# Editing a minibinder against a Ligilactobacillus DUF1934 domain-containing protein

Target: MIHLETQSIQEGEVNNLVQDVPGQFFNMGRTIYLRFQEKLSGQDAAMVTFKINGNGEVQLTRQAGQMRSRMFFIANRKIEARYQTPYGMLPLETVTPKMSVSVSEHPDSGQISIDYELLSNGRKLGQYKIRLHFTA

Starting binder: MTLEELQKKIKGLMKEVKKYAKILGEDYLELHVAVFAVANRVYNKYQHLKNQGASDEKIAKALEKFAGQLEEIKAEYLKVLKEKQN

Here is the predicted structure of the unmutated complex.
């Protein structure tokens, strides 16, 4: 079970989304994967994967139709996002001022907390907060 | 305008603009980012209000400005397309 809270702040407007969805948890030793479909009103479901590496990197992949995005989060680093469209790879980047990940056993559970900014060519497009809690 | 009519209008504008983006290609990525930004804001606002149980009327009122923003972006694409033909 996955509980996901996402907050976006774009042009001074704050939007919150809360989702409670079933998901898949895979522990591959050095790498943990969380996969789920987003609950979307009136649109095709998006397949979301969180990949948690042992080096402190979190990767977020989102697939909806022909649109695919991959964002990378490492604390205090600016990293190119891969946002593929039919008209080219958009020049987007993430900066992650704050993040934390914890995973526990008995039962398998964990939390992901990521505060990031999305930029294009140095210009801020928005701020985002991800709060994910899972139990397997 | 009903929420259904507004959503159809926004979808139609997005389809037109994406068509122009595909024609113009990678030399105009900044303009394509503008489309991405508006689309993302439409998505976030819609899901936020739906999650709160807002009425269709309230949602439609909140989304009206994005149709206008897409019209402006469409106009910019058409201007650039006209300039390339010269």
């Amino acid at each position: 079970m996955i509980h996901l809270e996402t907050q976006s702040i774009q042009e001074g407007e704050v939007n919150n989304l809360v989702q409670d969805v079933p998901g898949q948890f895979f522990n591959m030793g050095r790498t943990i994967y969380l996969r789920f479909q987003e609950k979307l009103s009136g649109q095709d479901a998006a397949m979301v994967t969180f990949k948690i590496n042992g080096n402190g990197e979190v990767q977020l992949t989102r697939q909806a139709g022909q649109m695919r995005s991959r964002m990378f989060f490492i604390a205090n680093r600016k990293i190119e996002a891969r946002y593929q469209t039919p008209y080219g790879m958009l020049p987007l980047e993430t900066v992650t001022p704050k993040m934390s990940v914890s995973v526990s056993e008995h039962p398998d559970s964990g939390q992901i907390s990521i505060d990031y900014e999305l930029l294009s060519n140095g210009r801020k497009l928005g701020q985002y907060k991800i709060r994910l809690h899972f139990t397997a | 305008m009903t929420l259904e009519e507004l959503q159809k209008k926004i979808k139609g504008l997005m389809k037109e603009v994406k068509k122009y983006a595909k024609i113009l290609g990678e030399d105009y990525l900044e303009l394509h980012v503008a489309v991405f930004a508006v689309a993302n804001r439409v998505y976030n606002k819609y899901q936020h209000l739906k999650n709160q149980g807002a009425s269709d009327e309230k949602i439609a009122k909140a989304l009206e400005k994005f149709a206008g923003q897409l019209e402006e972006i469409k106009a910019e694409y058409l201007k650039v397309l006209k300039e390339k033909q010269n």

Every binding verdict here is computed from structures that are themselves predicted, not measured.

## The middle of the binder's second helix

Problem: Does binding get worse or better with F to I at position 36 and N to E at position 51?

Solution: Far worse, the prediction says, so the starting binder remains the baseline. Its F36 nestles among target Y83 and several leucines, and its N51 hydrogen-bonds to the target's V18 backbone. The mutant cannot be placed reliably, and neither edit can be blamed alone.

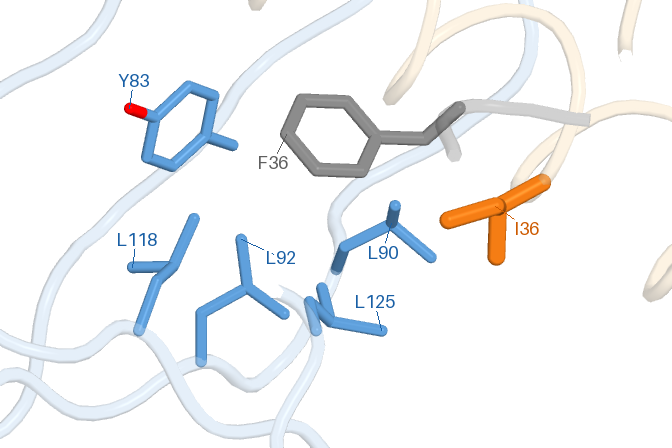
F to I at position 36 beside target Y83, L90 and L92, with the old side chain gray, the new orange and target residues blue. The close-ups each come from a single predicted structure, whose polar contacts are dashed; the text counts only contacts that most of the models share.

Problem: Do K to A at position 18 and Y to N at position 43 weaken or strengthen the grip?

Solution: They greatly strengthen the predicted grip and enter the baseline. Binder A18 touches target P86 as well as Y87. Position 43 trades contacts with target E38, R62 and L40 for a hydrogen bond to Q43. Smaller side chains may let the helices settle better.

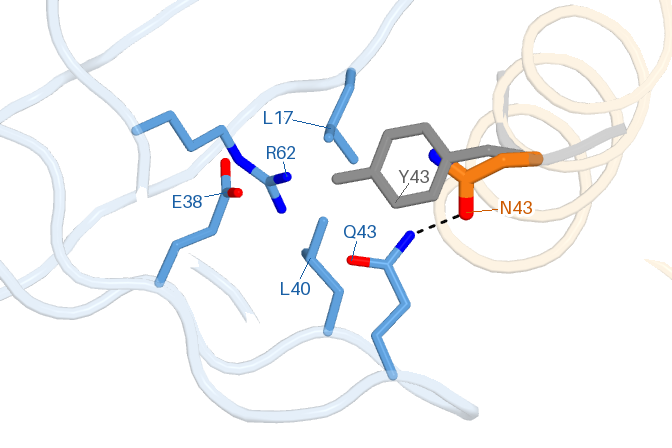
Y to N at position 43, with target E38, L40, Q43 and R62.

Problem: What is your estimate for V to R at position 35 with N to Y at position 40?

Solution: Much weaker binding, as modelled. Position 35 leaves target Y87, while binder Y40 abandons the bond to target Q10 for the hydrophobic patch around Y83. The binder shifts, perhaps to accommodate the ring.

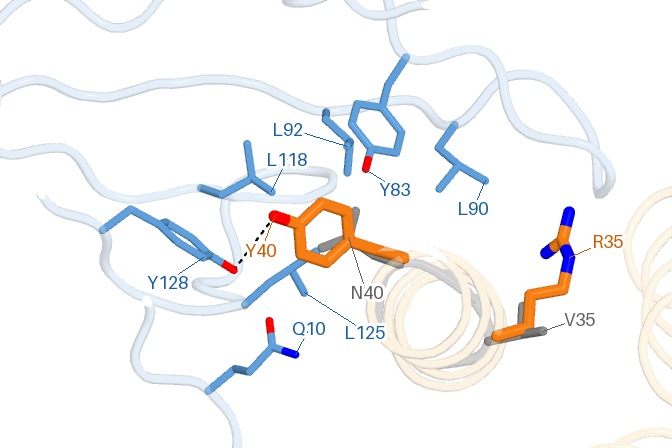
N to Y at position 40 and V to R at position 35, with target Q10 and Y83, the old binder overlaid on the new pose.

## Along the target's polar strand and beyond

Problem: Is binding better or worse after Q to N at position 47 and H to E at position 48?

Solution: Far worse, by prediction. Position 47 loses its hydrogen bond to the target's S41 backbone, plausibly because asparagine is shorter. Binder E48 still engages target N15 and N16, but brings a negative charge.

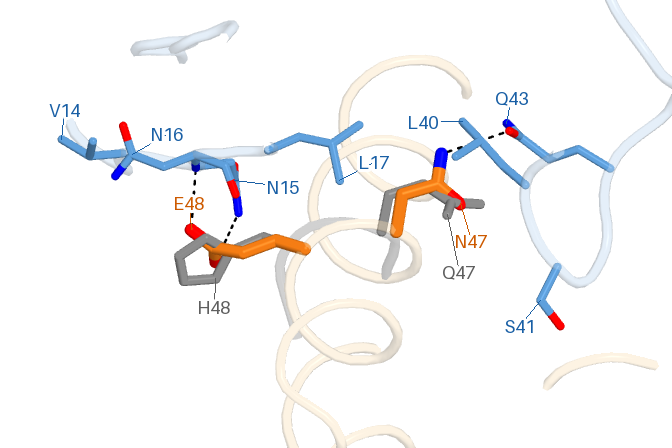
Q to N at position 47 and H to E at position 48, with target N15, N16 and S41.

Problem: How does the grip respond to K to E at both positions 45 and 65?

Solution: It is predicted to weaken sharply. Both lysines form salt bridges with target E13, which glutamates would presumably repel. No dependable arrangement emerges for the mutant.

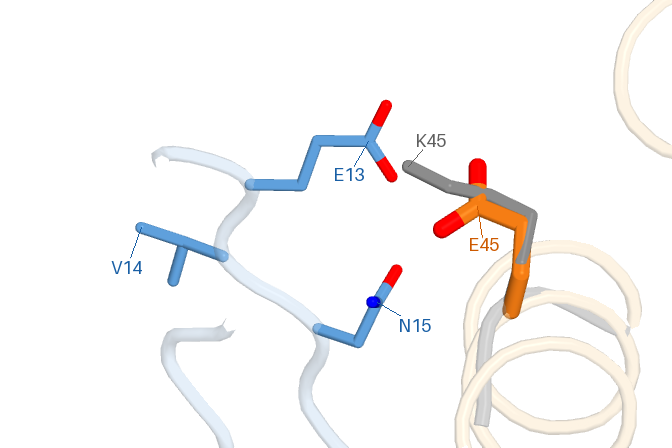
K to E at position 45, overlaid on the baseline pose, with target E13 and N15.

Problem: Would V to A at position 35 with K to E at position 65 strengthen, weaken or preserve binding?

Solution: Roughly preserve it, by this estimate, and the baseline stays. Binder A35 still touches target Y87, while binder E65 sits near the like-charged target E13. That tolerance suggests position 45 matters more in the previous mutant.

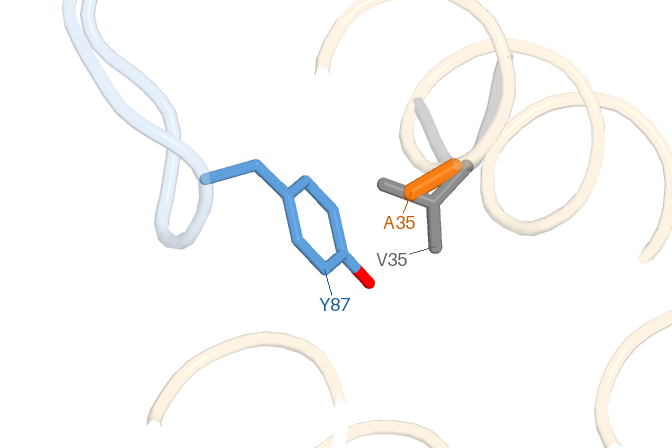
V to A at position 35, with target Y87.

Problem: Can you tell how binding fares with V to L at position 33 and H to W at position 48?

Solution: Far worse, as computed. Position 33 loses target L125, and position 48 loses its hydrogen bond to the target's N16 backbone. Either larger side chain may fit poorly.

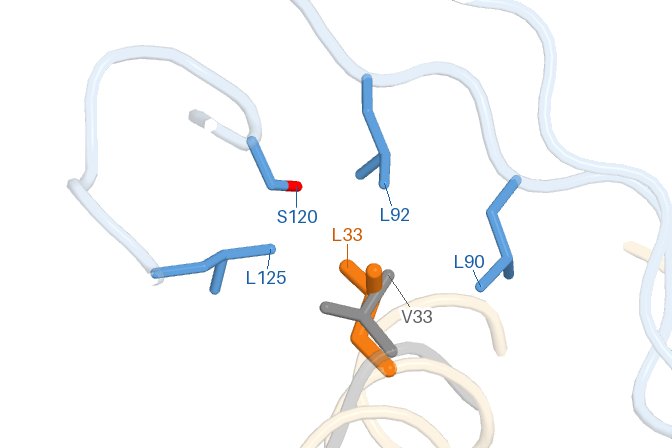
V to L at position 33, with target L90, S120 and L125.

Problem: Do R to I at position 41 and K to E at position 45 tighten or loosen the grip?

Solution: They greatly loosen the predicted grip. In the baseline, R41 lies against target Q10 and E11, and K45 pairs with target E13. The mutant's placement is uncertain, but these acidic neighbours probably favor positive charge.

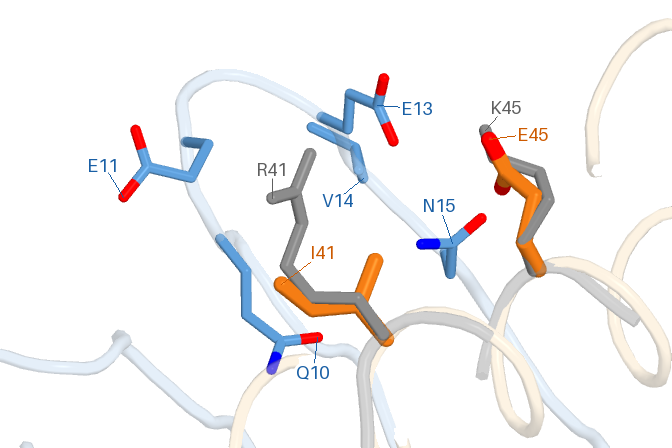
R to I at position 41 and K to E at position 45, overlaid on the baseline pose, with target Q10, E11 and E13.

## Around the target's loops

Problem: What would you expect from A to K at position 21, K to R at position 22 and N to S at position 40?

Solution: Much weaker modelled binding. Binder K21 retains target Y87, which binder R22 only grazes, and binder S40 still bonds to target Q10. These contacts explain little, though elsewhere binder H32 and V33 lose target Y87 and L90, respectively.

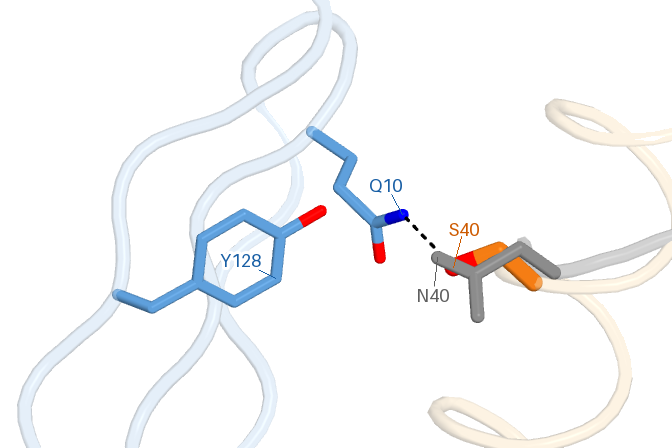
N to S at position 40, with target Q10 and Y128.

Problem: Does binding improve or decline with E to N at position 30 and K to S at positions 50 and 65?

Solution: It declines steeply in the prediction. Binder S65 gives up the salt bridge to target E13, while positions 30 and 50 have only marginal contacts to lose. Lost packing elsewhere, on target P86, Y87 and L90, may contribute.

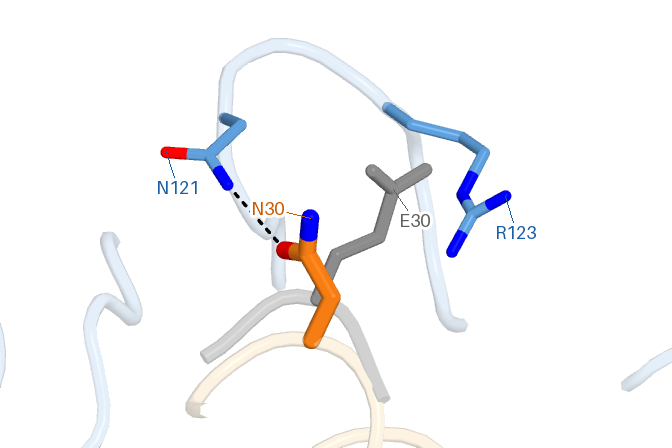
E to N at position 30, with target N121 and R123.

Problem: Is the grip firmer or looser with Y to F at position 46 and K to S at position 65?

Solution: Looser, as predicted. Binder F46 touches target S41 but lacks the hydroxyl to bond with it, and the bridge to target E13 disappears. An earlier mutant tolerates both losses, so the cause is unclear.

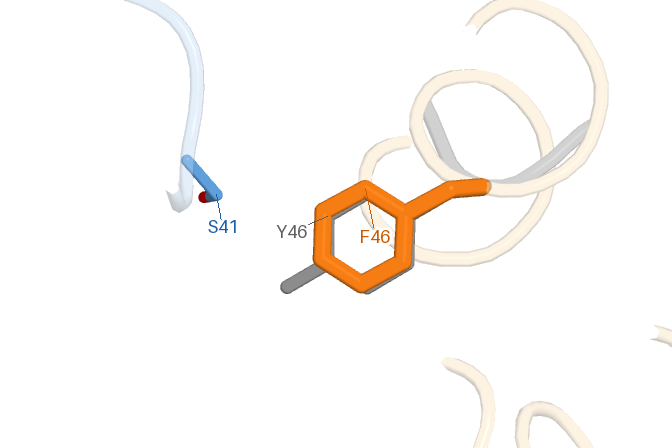
Y to F at position 46, with target S41.

Problem: What is your estimate for H to M at position 32 with A to Y at position 37?

Solution: Much weaker computed binding. Binder M32 adds target L90, and binder Y37 reaches target Q10, E11 and L125. Yet binder A18, A21 and V33 lose contacts, suggesting that the new packing disturbs the old.

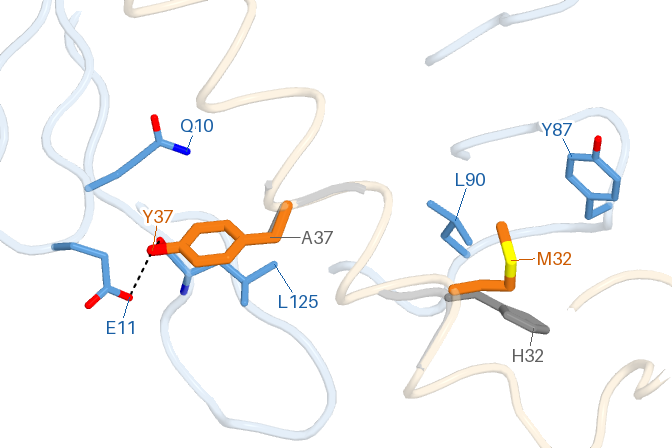
A to Y at position 37 and H to M at position 32, with target E11, Y87, L90 and L125.

Problem: Does binding get worse or better with V to M at position 17, A to S at position 37 and A to H at position 39?

Solution: Better, by prediction, and all three join the baseline. Binder H39 rests against target M67 and Y87 and hydrogen-bonds to the latter, while binder M17 and S37 merely brush the target. Histidine's polar ring is a plausible contributor, though no mutant isolates it.

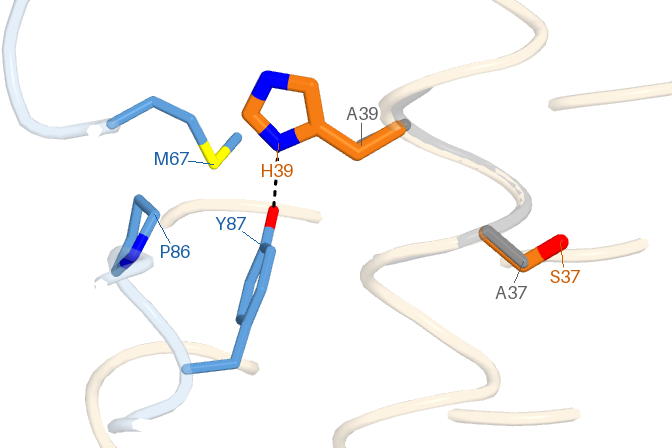
A to H at position 39 and A to S at position 37, with target M67, P86 and Y87.

## Target Q10 and the surrounding face

Problem: Do R to E at position 41 and Q to F at position 47 weaken or strengthen the grip?

Solution: They weaken the modelled grip greatly. Binder E41 loses target E11, possibly through repulsion. Binder F47 retains target L17 and L40, but its ring cannot hydrogen-bond to the S41 backbone.

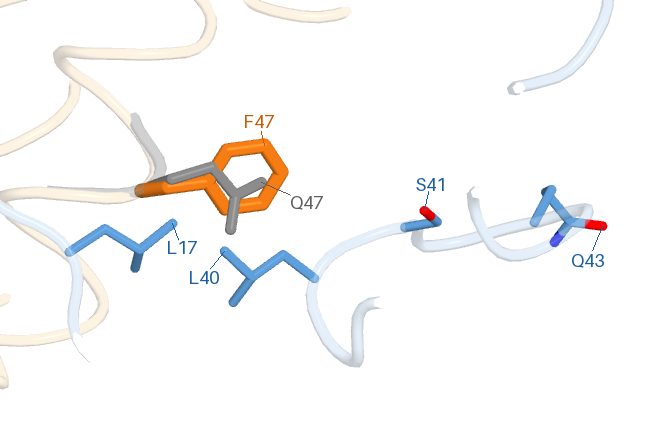
Q to F at position 47, with target L17, L40 and S41.

Problem: How would you judge V to W at position 35, R to N at position 41 and N to H at position 43?

Solution: Binding is expected to be much weaker. Binder N41 bonds to target Q10 but loses E11, and binder H43 only skims target L40. Binder W35 keeps target Y87, perhaps crowding binder F36, which loses target T85 and Y87.

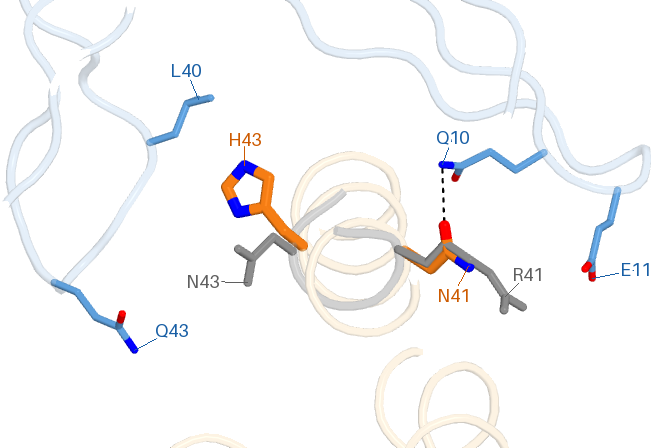
R to N at position 41 and N to H at position 43, with target Q10, E11 and L40.

Problem: Is binding better or worse after N to T at position 40 and K to T at position 50?

Solution: Better, as computed, and both enter the baseline. Binder T40 keeps the hydrogen bond to target Q10 but drops that to Y128, and binder T50 still touches target S41. The contacts do not explain the gain.

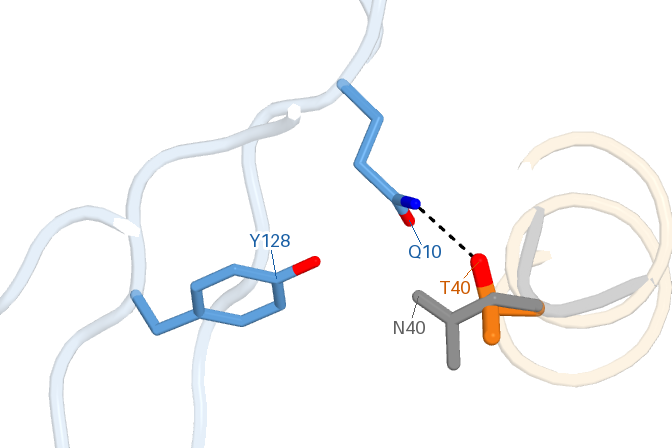
N to T at position 40, with target Q10 and Y128.

Problem: What happens to the grip with M to W at position 17, V to W at position 35 and R to Q at position 41?

Solution: It is predicted to weaken sharply. Binder W17 gains target M67, T85 and P86, but position 35 loses target Y87 and position 41 loses target E11. Added bulk, lost charge or both could be responsible.

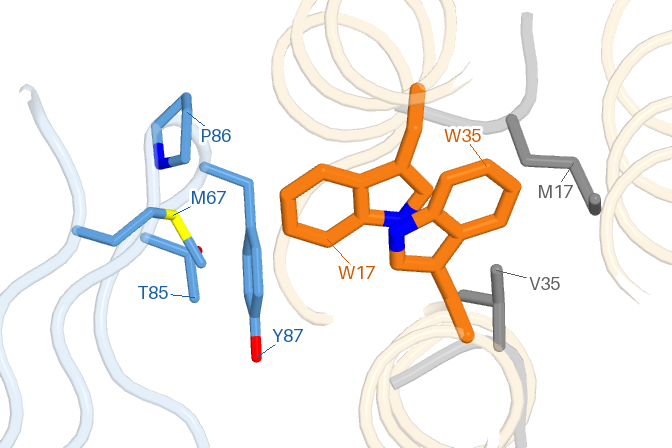
M to W at position 17 and V to W at position 35, with target M67, T85, P86 and Y87.

Problem: Would N to L at position 51 with F to R at position 66 strengthen, weaken or preserve binding?

Solution: Weaken it, by this prediction. Binder L51 retains target L17 but cannot hydrogen-bond to the V18 backbone. Binder R66 bridges to target E13 as binder K65 lets go, so that pairing may add little.

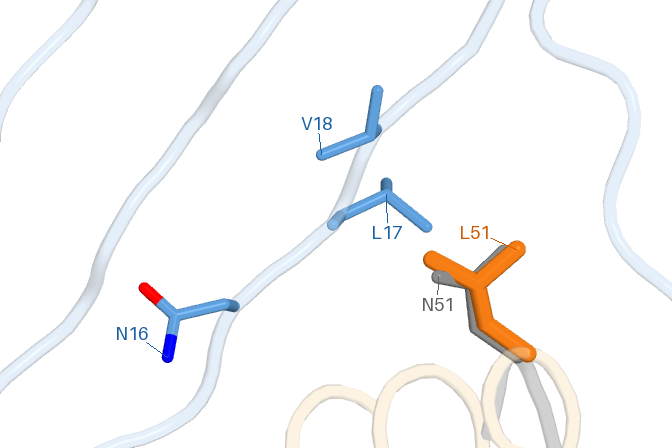
N to L at position 51, with target L17 and V18.

## The whole interface

The best design, predicted to bind far better than the start, carries A18, M17, S37, H39, T40, N43 and T50.

Its sequence: MTLEELQKKIKGLMKEMAKYAKILGEDYLELHVAVFSVHTRVNNKYQHLTNQGASDEKIAKALEKFAGQLEEIKAEYLKVLKEKQN

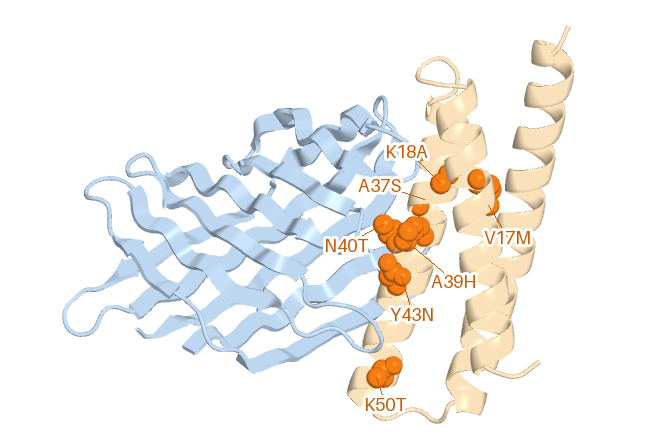
The final complex, with the target pale blue, the binder pale orange and side chains that differ from the start as orange spheres.

The predictions favor an interface carried by the binder's second helix. On the hydrophobic side, aromatic F36 and compact V33 cover the target's patch around Y83 and L90. Small A18, A21 and V35 join the H32 and H39 rings around target Y87.

On the polar side, they favor a small hydrogen-bonding residue at binder position 40, which shares target Q10 with binder N44, and a modest side chain at 43. Positive R41 and K45 suit target E11 and E13, while binder Q47, H48 and N51 supply polar groups for the target's backbone.

Because the edits come in groups, individual preferences remain inferences. The predictions argue against removing positive charge at 41 or 45, replacing the ring at 36, adding bulk at 35, 37 or 40, and giving up the backbone hydrogen bonds.